Biochemist: Which surface of the transcriptional regulator LutR does this 70-residue minibinder cover?

The target is MPAQLVSIEVAPDLVDQVHRVLLGAISSGALAPGERITQEDIAQRLSVSRQPVLQALRLLKKDGFVRDAPGRGVLVAPLEAEAMRKVYQVRGALDVLAARLAAEQRFRIDARLIERGRRAARGRNVEAMIDADVAFHQAIYEASGNPLIGQSAALHWRHLRRAMGAVLQAEPQRESLWDEHEAIAEAIAAGHVERAARLSEEHVSQASEALSERLSQQLASAASAASAASAASRSTPQTTPRKKGDKA

The starting binder is SELERRLRRALQEMADRMPEYRELAERARRGIDDPRLRRILLRGFSFFSPDFSFERDANAFILFLKFVLN

Predicted structure:
Amino acid sequence: MPAQLVSIEVAPDLVDQVHRVLLGAISSGALAPGERITQEDIAQRLSVSRQPVLQALRLLKKDGFVRDAPGRGVLVAPLEAEAMRKVYQVRGALDVLAARLAAEQRFRIDARLIERGRRAARGRNVEAMIDADVAFHQAIYEASGNPLIGQSAALHWRHLRRAMGAVLQAEPQRESLWDEHEAIAEAIAAGHVERAARLSEEHVSQASEALSERLSQQLASAASAASAASAASRSTPQTTPRKKGDKA
Amino acid sequence: SELERRLRRALQEMADRMPEYRELAERARRGIDDPRLRRILLRGFSFFSPDFSFERDANAFILFLKFVLN
Repeated sequence: MPAQLVSIEVAPDLVDQVHRVLLGAISSGALAPGERITQEDIAQRLSVSRQPVLQALRLLKKDGFVRDAPGRGVLVAPLEAEAMRKVYQVRGALDVLAARLAAEQRFRIDARLIERGRRAARGRNVEAMIDADVAFHQAIYEASGNPLIGQSAALHWRHLRRAMGAVLQAEPQRESLWDEHEAIAEAIAAGHVERAARLSEEHVSQASEALSERLSQQLASAASAASAASAASRSTPQTTPRKKGDKA
Repeated sequence: SELERRLRRALQEMADRMPEYRELAERARRGIDDPRLRRILLRGFSFFSPDFSFERDANAFILFLKFVLN
């Protein structure tokens, strides 16, 4: 049964389509953290009326991907270390609960998820790294038998995917990450409820600290680069030493 | 990489099934060779993959491509 074109003019779908486009653009960095965007610019670029754009922006604001600003439009939510720590606090509570419930069932997480994750961590594909991490935790949420856990975690993972995408371009994943995941999976399979919960809590704390530190370092590096560039443009007409291999 | 291969397949399918978007698909394909656009295209496409379904996702995918390439 061949797939057919979906009409863009179907009114009930247009808000959802605009929302998905904007979320993808924010999450990928096509719309940068802190960037001002307006409904007029978006409507023009997407060749749609302003009404579905306004509705999509309202959904994004509700979920924390844009925020109000003085003047026209909204700001794309910045990537802030403290905001991500708070996301991890909530995700951590959900992860611990899911691990306990999965361990009560002695659930055996598919070893191929661990293998996939280790393979991704050895490579350079940031999206594969993130997808493997998400898939591992999603398997635990499903193993818990409580579908509300995964539902509650979904928004937090959308924020974390965006943040992880930003930091993993510069530095690889923690070397201990998949050892931590494997230890959690083993505790769950063995029915060690309290050990599974403790390992999950420790894992989330380490993940939160690593992401928050990397985001803070990126902000500090950007500020230093901007200050140095400003000082150089005012200070000296000297020739700048050429730095080898810095073209990418 | 597997994500890039999936993206290239989705773009080829778009070009084959939707002739009016053939030029957009070609621009996106060339964007994969540009380091900045490559990152944006792959990361944005990952929100559709691995479960990309042309019936479900084509309109949003086309709009996404228009948004990031213009």

Structural biologist: Its third and fourth helices cover a largely helical surface, with a hydrophobic patch flanked by charged residues. Structures and outcomes here are all computed, so experiments might disagree.

Biochemist: Binder S46 hydrogen-bonds to target E127, and binder A60 touches target R20. How does S46H+A60D change binding?

Structural biologist: It greatly boosts predicted binding, making this candidate the current lead. H46 hydrogen-bonds to target D131. D60 hydrogen-bonds to target Q17 and takes over binder D57's salt bridge with R20. Either swap could help through better polar pairing.

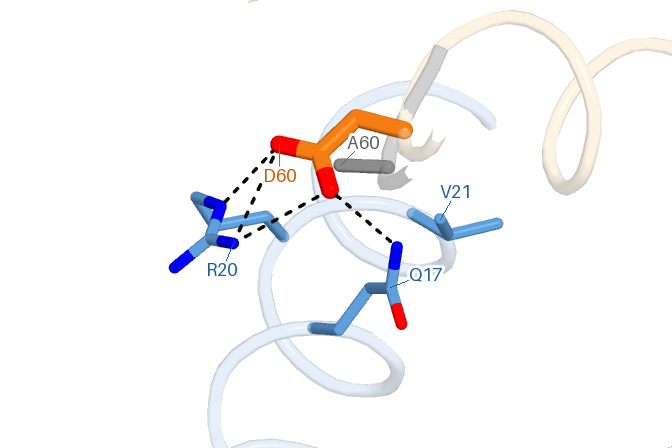
A60D near target Q17, R20 and V21, with the old side chain gray, the new orange and target residues blue. Throughout, dashed lines are the polar contacts of just the one model drawn; the description keeps to bonds found in a majority of the models.

Biochemist: Binder R43 forms a salt bridge with target E127, hydrogen-bonds to the S27 backbone, and touches S28 and G165. Does R43N weaken or strengthen the grip?

Structural biologist: It weakens the predicted grip. Asparagine still touches S28 and E127 but loses both bonds, probably because it is short and neutral.

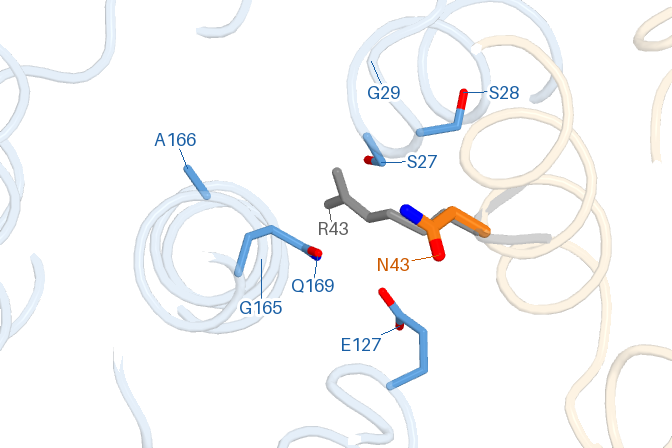
R43N near target S27, S28 and E127.

Biochemist: Binder H46 contacts target E127 and D131, while F48 covers target R20, V21 and G24. How does H46F+F48L rank against the current lead?

Structural biologist: Below it in predicted binding. F46 touches both acids but cannot hydrogen-bond, and L48 keeps only R20. Either loss might matter.

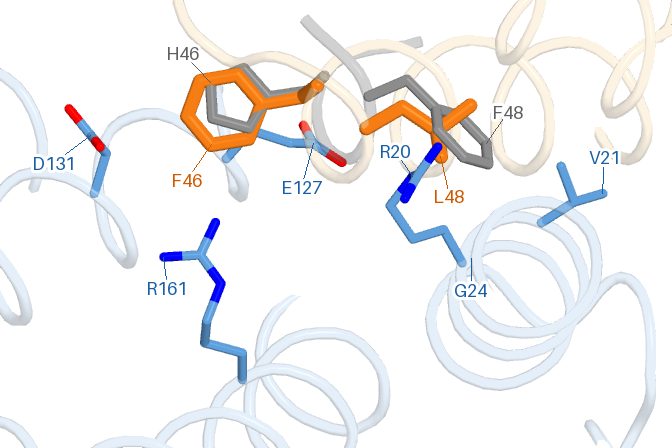
H46F+F48L near target R20, E127 and D131.

Biochemist: Is H46D+F48I, replacing those same residues, a poorer binder than the current lead?

Structural biologist: Yes, it is predicted to be poorer. D46 gains a salt bridge with target R161 but sits near the like-charged D131, and I48 only grazes target R20 and V21. Repulsion and looser packing may both contribute.

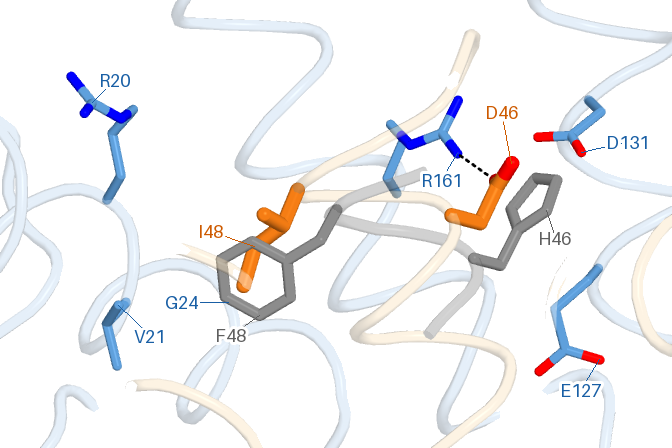
H46D+F48I near target R20, D131 and R161.

Biochemist: Binder R39 rests against target Q169, and F64 against target G24 and A25. What does R39H+F64L do to binding?

Structural biologist: It sharply erodes modelled binding. H39 still touches Q169, and L64 keeps A25 while losing G24. So small a contact change hardly explains the drop.

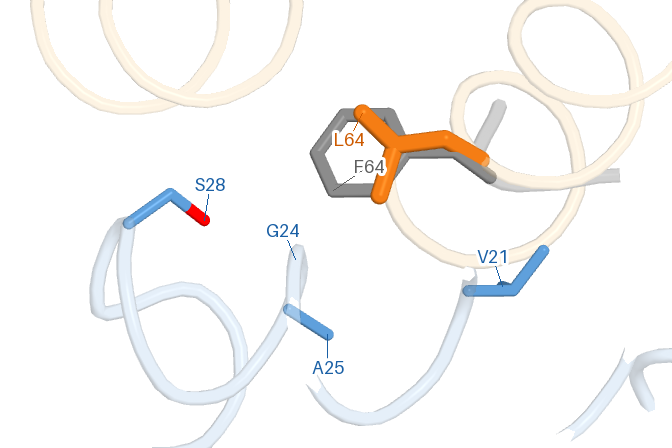
F64L near target G24 and A25.

Biochemist: Binder R43 pairs with target E127, and F47 lies over target L23, G24 and S27. Does R43K+F47A loosen or tighten the grip?

Structural biologist: The predicted grip is far looser. Lysine, though positive, loses the salt bridge and the S27 backbone bond, and alanine makes no lasting contact. The cost may be shared.

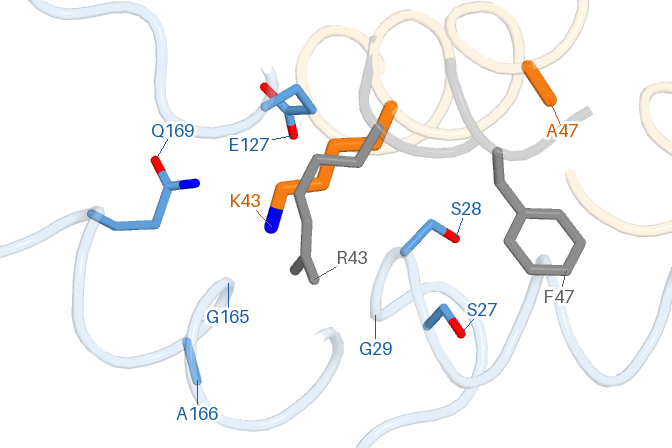
R43K+F47A near target S27, S28 and E127.

Biochemist: Binder F48 covers target R20, V21 and G24, and L63 meets target Q17, V21 and L46. Where does F48W+L63N rank?

Structural biologist: Far below the current lead in computed binding. W48 finds no stable contact, perhaps being too bulky. N63 hydrogen-bonds to Q17 but leaves L46, probably a poor trade beside a hydrophobic patch.

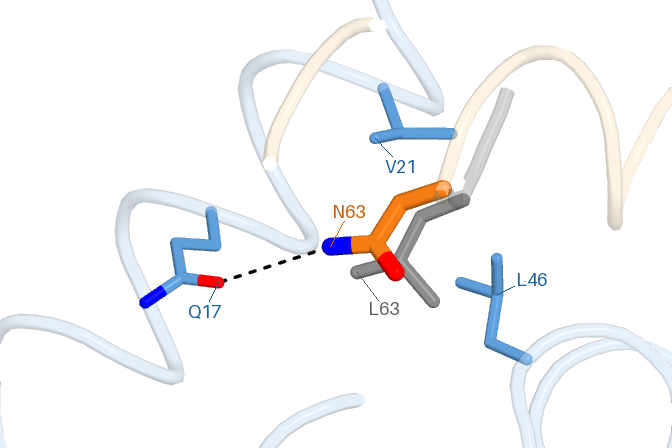
L63N near target Q17, V21 and L46.

Biochemist: Binder I40 sits against G29 and A30 in a target loop. Is I40T a poorer binder?

Structural biologist: Yes, far poorer in the predictions. Threonine keeps A30 but loses G29. Since this swap comes alone, it suggests the loop favors a larger, nonpolar partner.

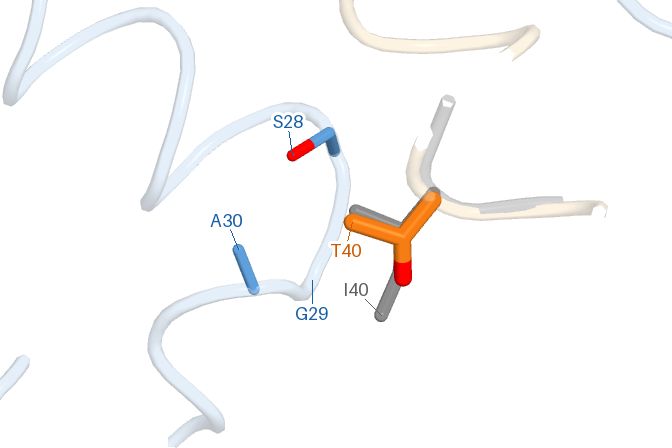
I40T near target S28, G29 and A30.

Biochemist: Binder M14, in the first helix, has no consistent target contact, while F48 covers target R20, V21 and G24. How does M14I+F48L affect binding?

Structural biologist: It boosts expected binding, and both swaps join the current lead. I14 also lacks lasting contact and L48 touches only R20, so contacts don't explain the gain. I14 might act through the binder's fold, but neither swap is isolated.

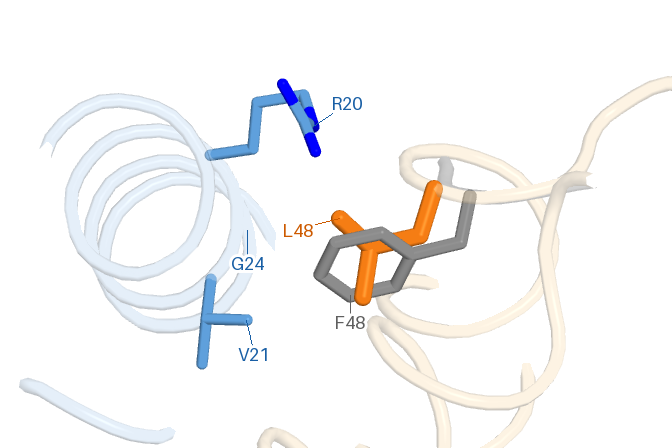
F48L near target R20, V21 and G24.

Biochemist: Binder R43 now bonds to target E127 and the S27 and S28 backbones, and D60 to target Q17 and R20. Does R43L+D60G weaken or strengthen the grip?

Structural biologist: It greatly weakens the predicted grip, and the binder cannot be placed reliably. Neither replacement can form a salt bridge, and glycine may also destabilize the fourth helix.

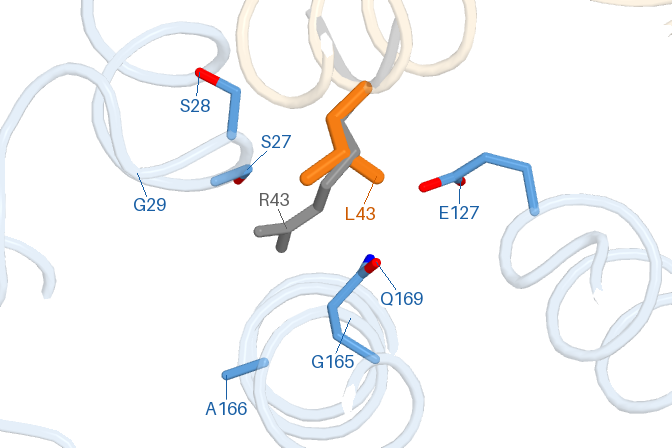
R43L laid onto the earlier design's pose, near target S27, S28 and E127.

Biochemist: Binder I40 meets target G29 and A30, while F67 nestles among target L22, A25, L31, I42, R45 and L46. How does I40Q+F67D rank?

Structural biologist: Far below the current lead in predicted binding, with no dependable placement. Burying aspartate in that hydrophobic patch is probably costly, and glutamine may suit the loop poorly, as threonine does.

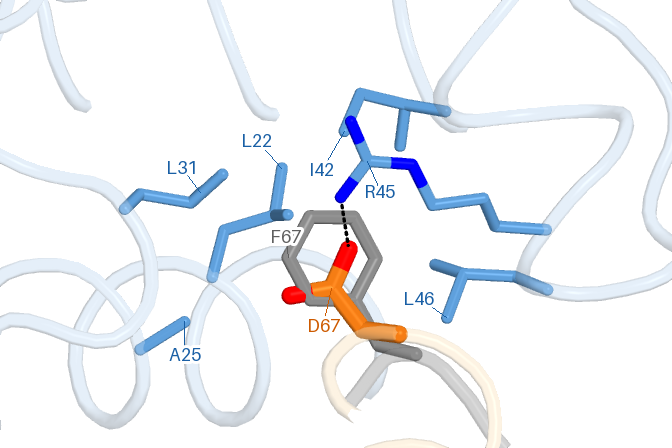
F67D near target L31, I42 and L46.

Biochemist: With binder R43 bonded to target S27, S28 and E127, and F67 in that patch, is R43K+F67Y a poorer binder?

Structural biologist: Yes, as modelled. K43 merely touches S28, Y67 loses target L22, and binder L3 parts from E127. Losing arginine's bonds is a plausible cause, though tyrosine's hydroxyl may also be unwelcome.

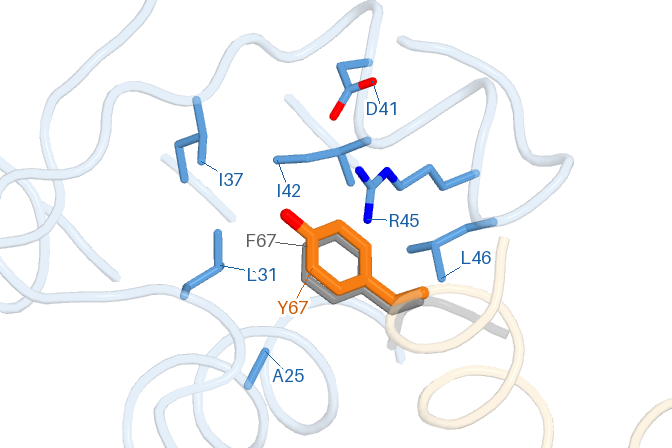
F67Y near target L31, I42 and L46.

Biochemist: Besides filling that patch, binder F67 hydrogen-bonds through its backbone to target R45. How does F67I change binding?

Structural biologist: It boosts predicted binding and joins the current lead. I67 keeps that bond and touches target L31, I42, R45 and L46, giving up L22 and A25. Binder F64 gains target S28, binder K66 gains target L46, and binder R43 trades its backbone partner S28 for target R161. The smaller hydrophobic side chain may let its neighbors settle closer.

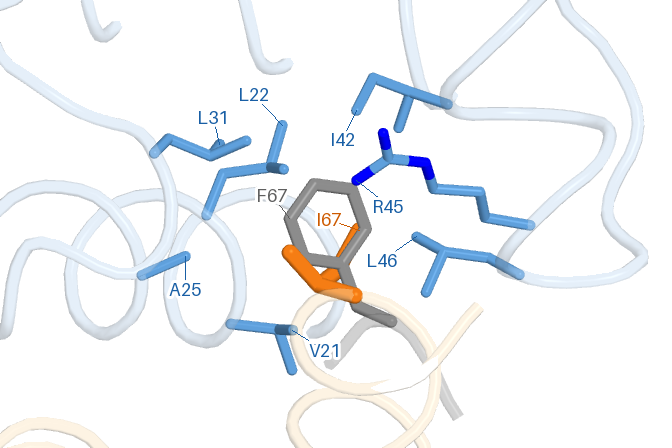
F67I near target L31, I42, R45 and L46.

Biochemist: Binder F64 touches target G24, A25 and S28, and K66 touches target L46. Does F64Y+K66I loosen or tighten the grip?

Structural biologist: Neither, the predicted grip is essentially unchanged, so the current lead stays. Y64 hydrogen-bonds to S28, and I66 reaches target R45 while binder I67 stops packing there. The changes may cancel.

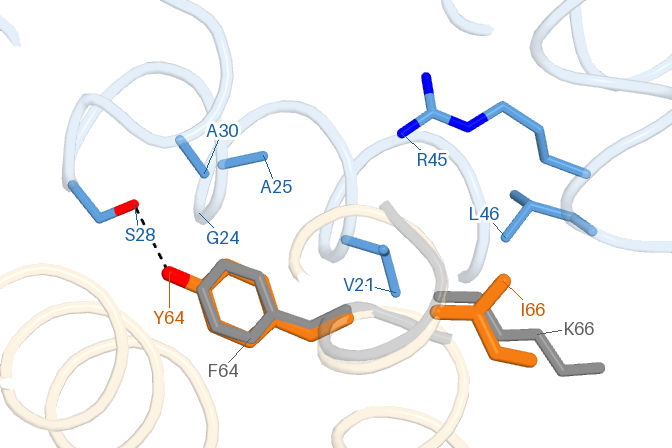
F64Y+K66I near target S28, R45 and L46.

Biochemist: Starting from those same F64 contacts, where does F64L alone rank?

Structural biologist: Level with the current lead in computed binding, and it is not kept. L64 retains only target A25, which binder I67 now also touches. The ring seems dispensable, pointing to R39H in the earlier R39H+F64L drop, although the background differs.

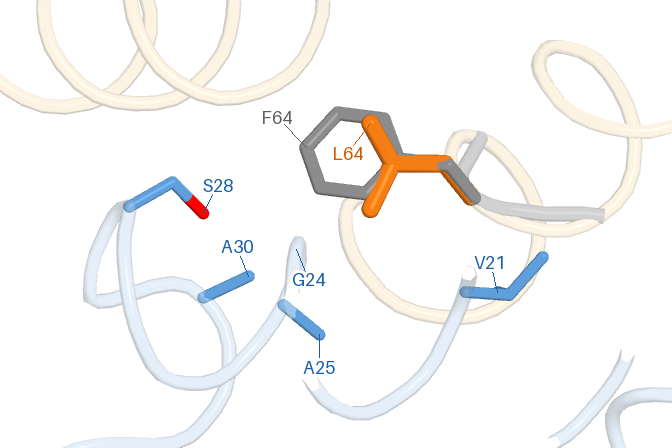
F64L near target G24, A25 and S28.

Biochemist: Which candidate is best overall?

Structural biologist: The one carrying M14I+S46H+F48L+A60D+F67I, predicted to bind far better than the start, with a confidently modelled interface.

Its sequence is SELERRLRRALQEIADRMPEYRELAERARRGIDDPRLRRILLRGFHFLSPDFSFERDANDFILFLKIVLN

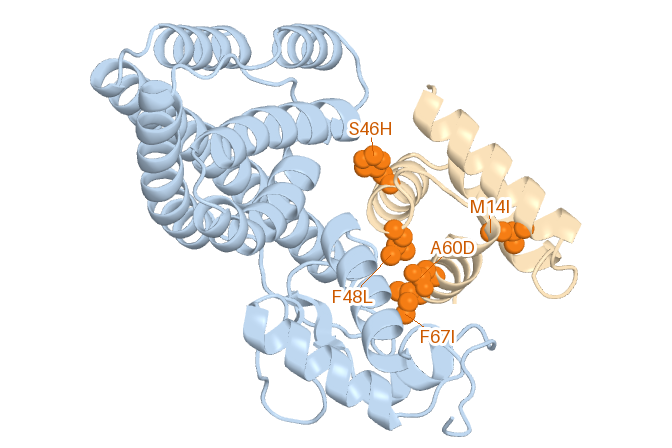
The final complex, with the target pale blue, the binder pale orange and side chains that differ from the start as orange spheres.

Biochemist: What does this target want from a binder?

Structural biologist: At the polar sites, the predictions favor arginine at binder position 43, reaching target E127 and nearby backbone. They also favor H46 beside target D131 and D60 beside target Q17 and R20, judged as a pair, and more tentatively R39 beside target Q169.

For packing, they favor nonpolar binder residues: I40 on the loop, I67 over phenylalanine in the hydrophobic patch, and probably F47 and L63. Position 64 is more permissive, and L48 is favored in company with I14.

They argue against asparagine at 43 and threonine at 40. From combined swaps only, they also discourage lysine or leucine at 43, aspartate or phenylalanine at 46, tryptophan at 48, glycine at 60, and polar side chains at 63 or 67.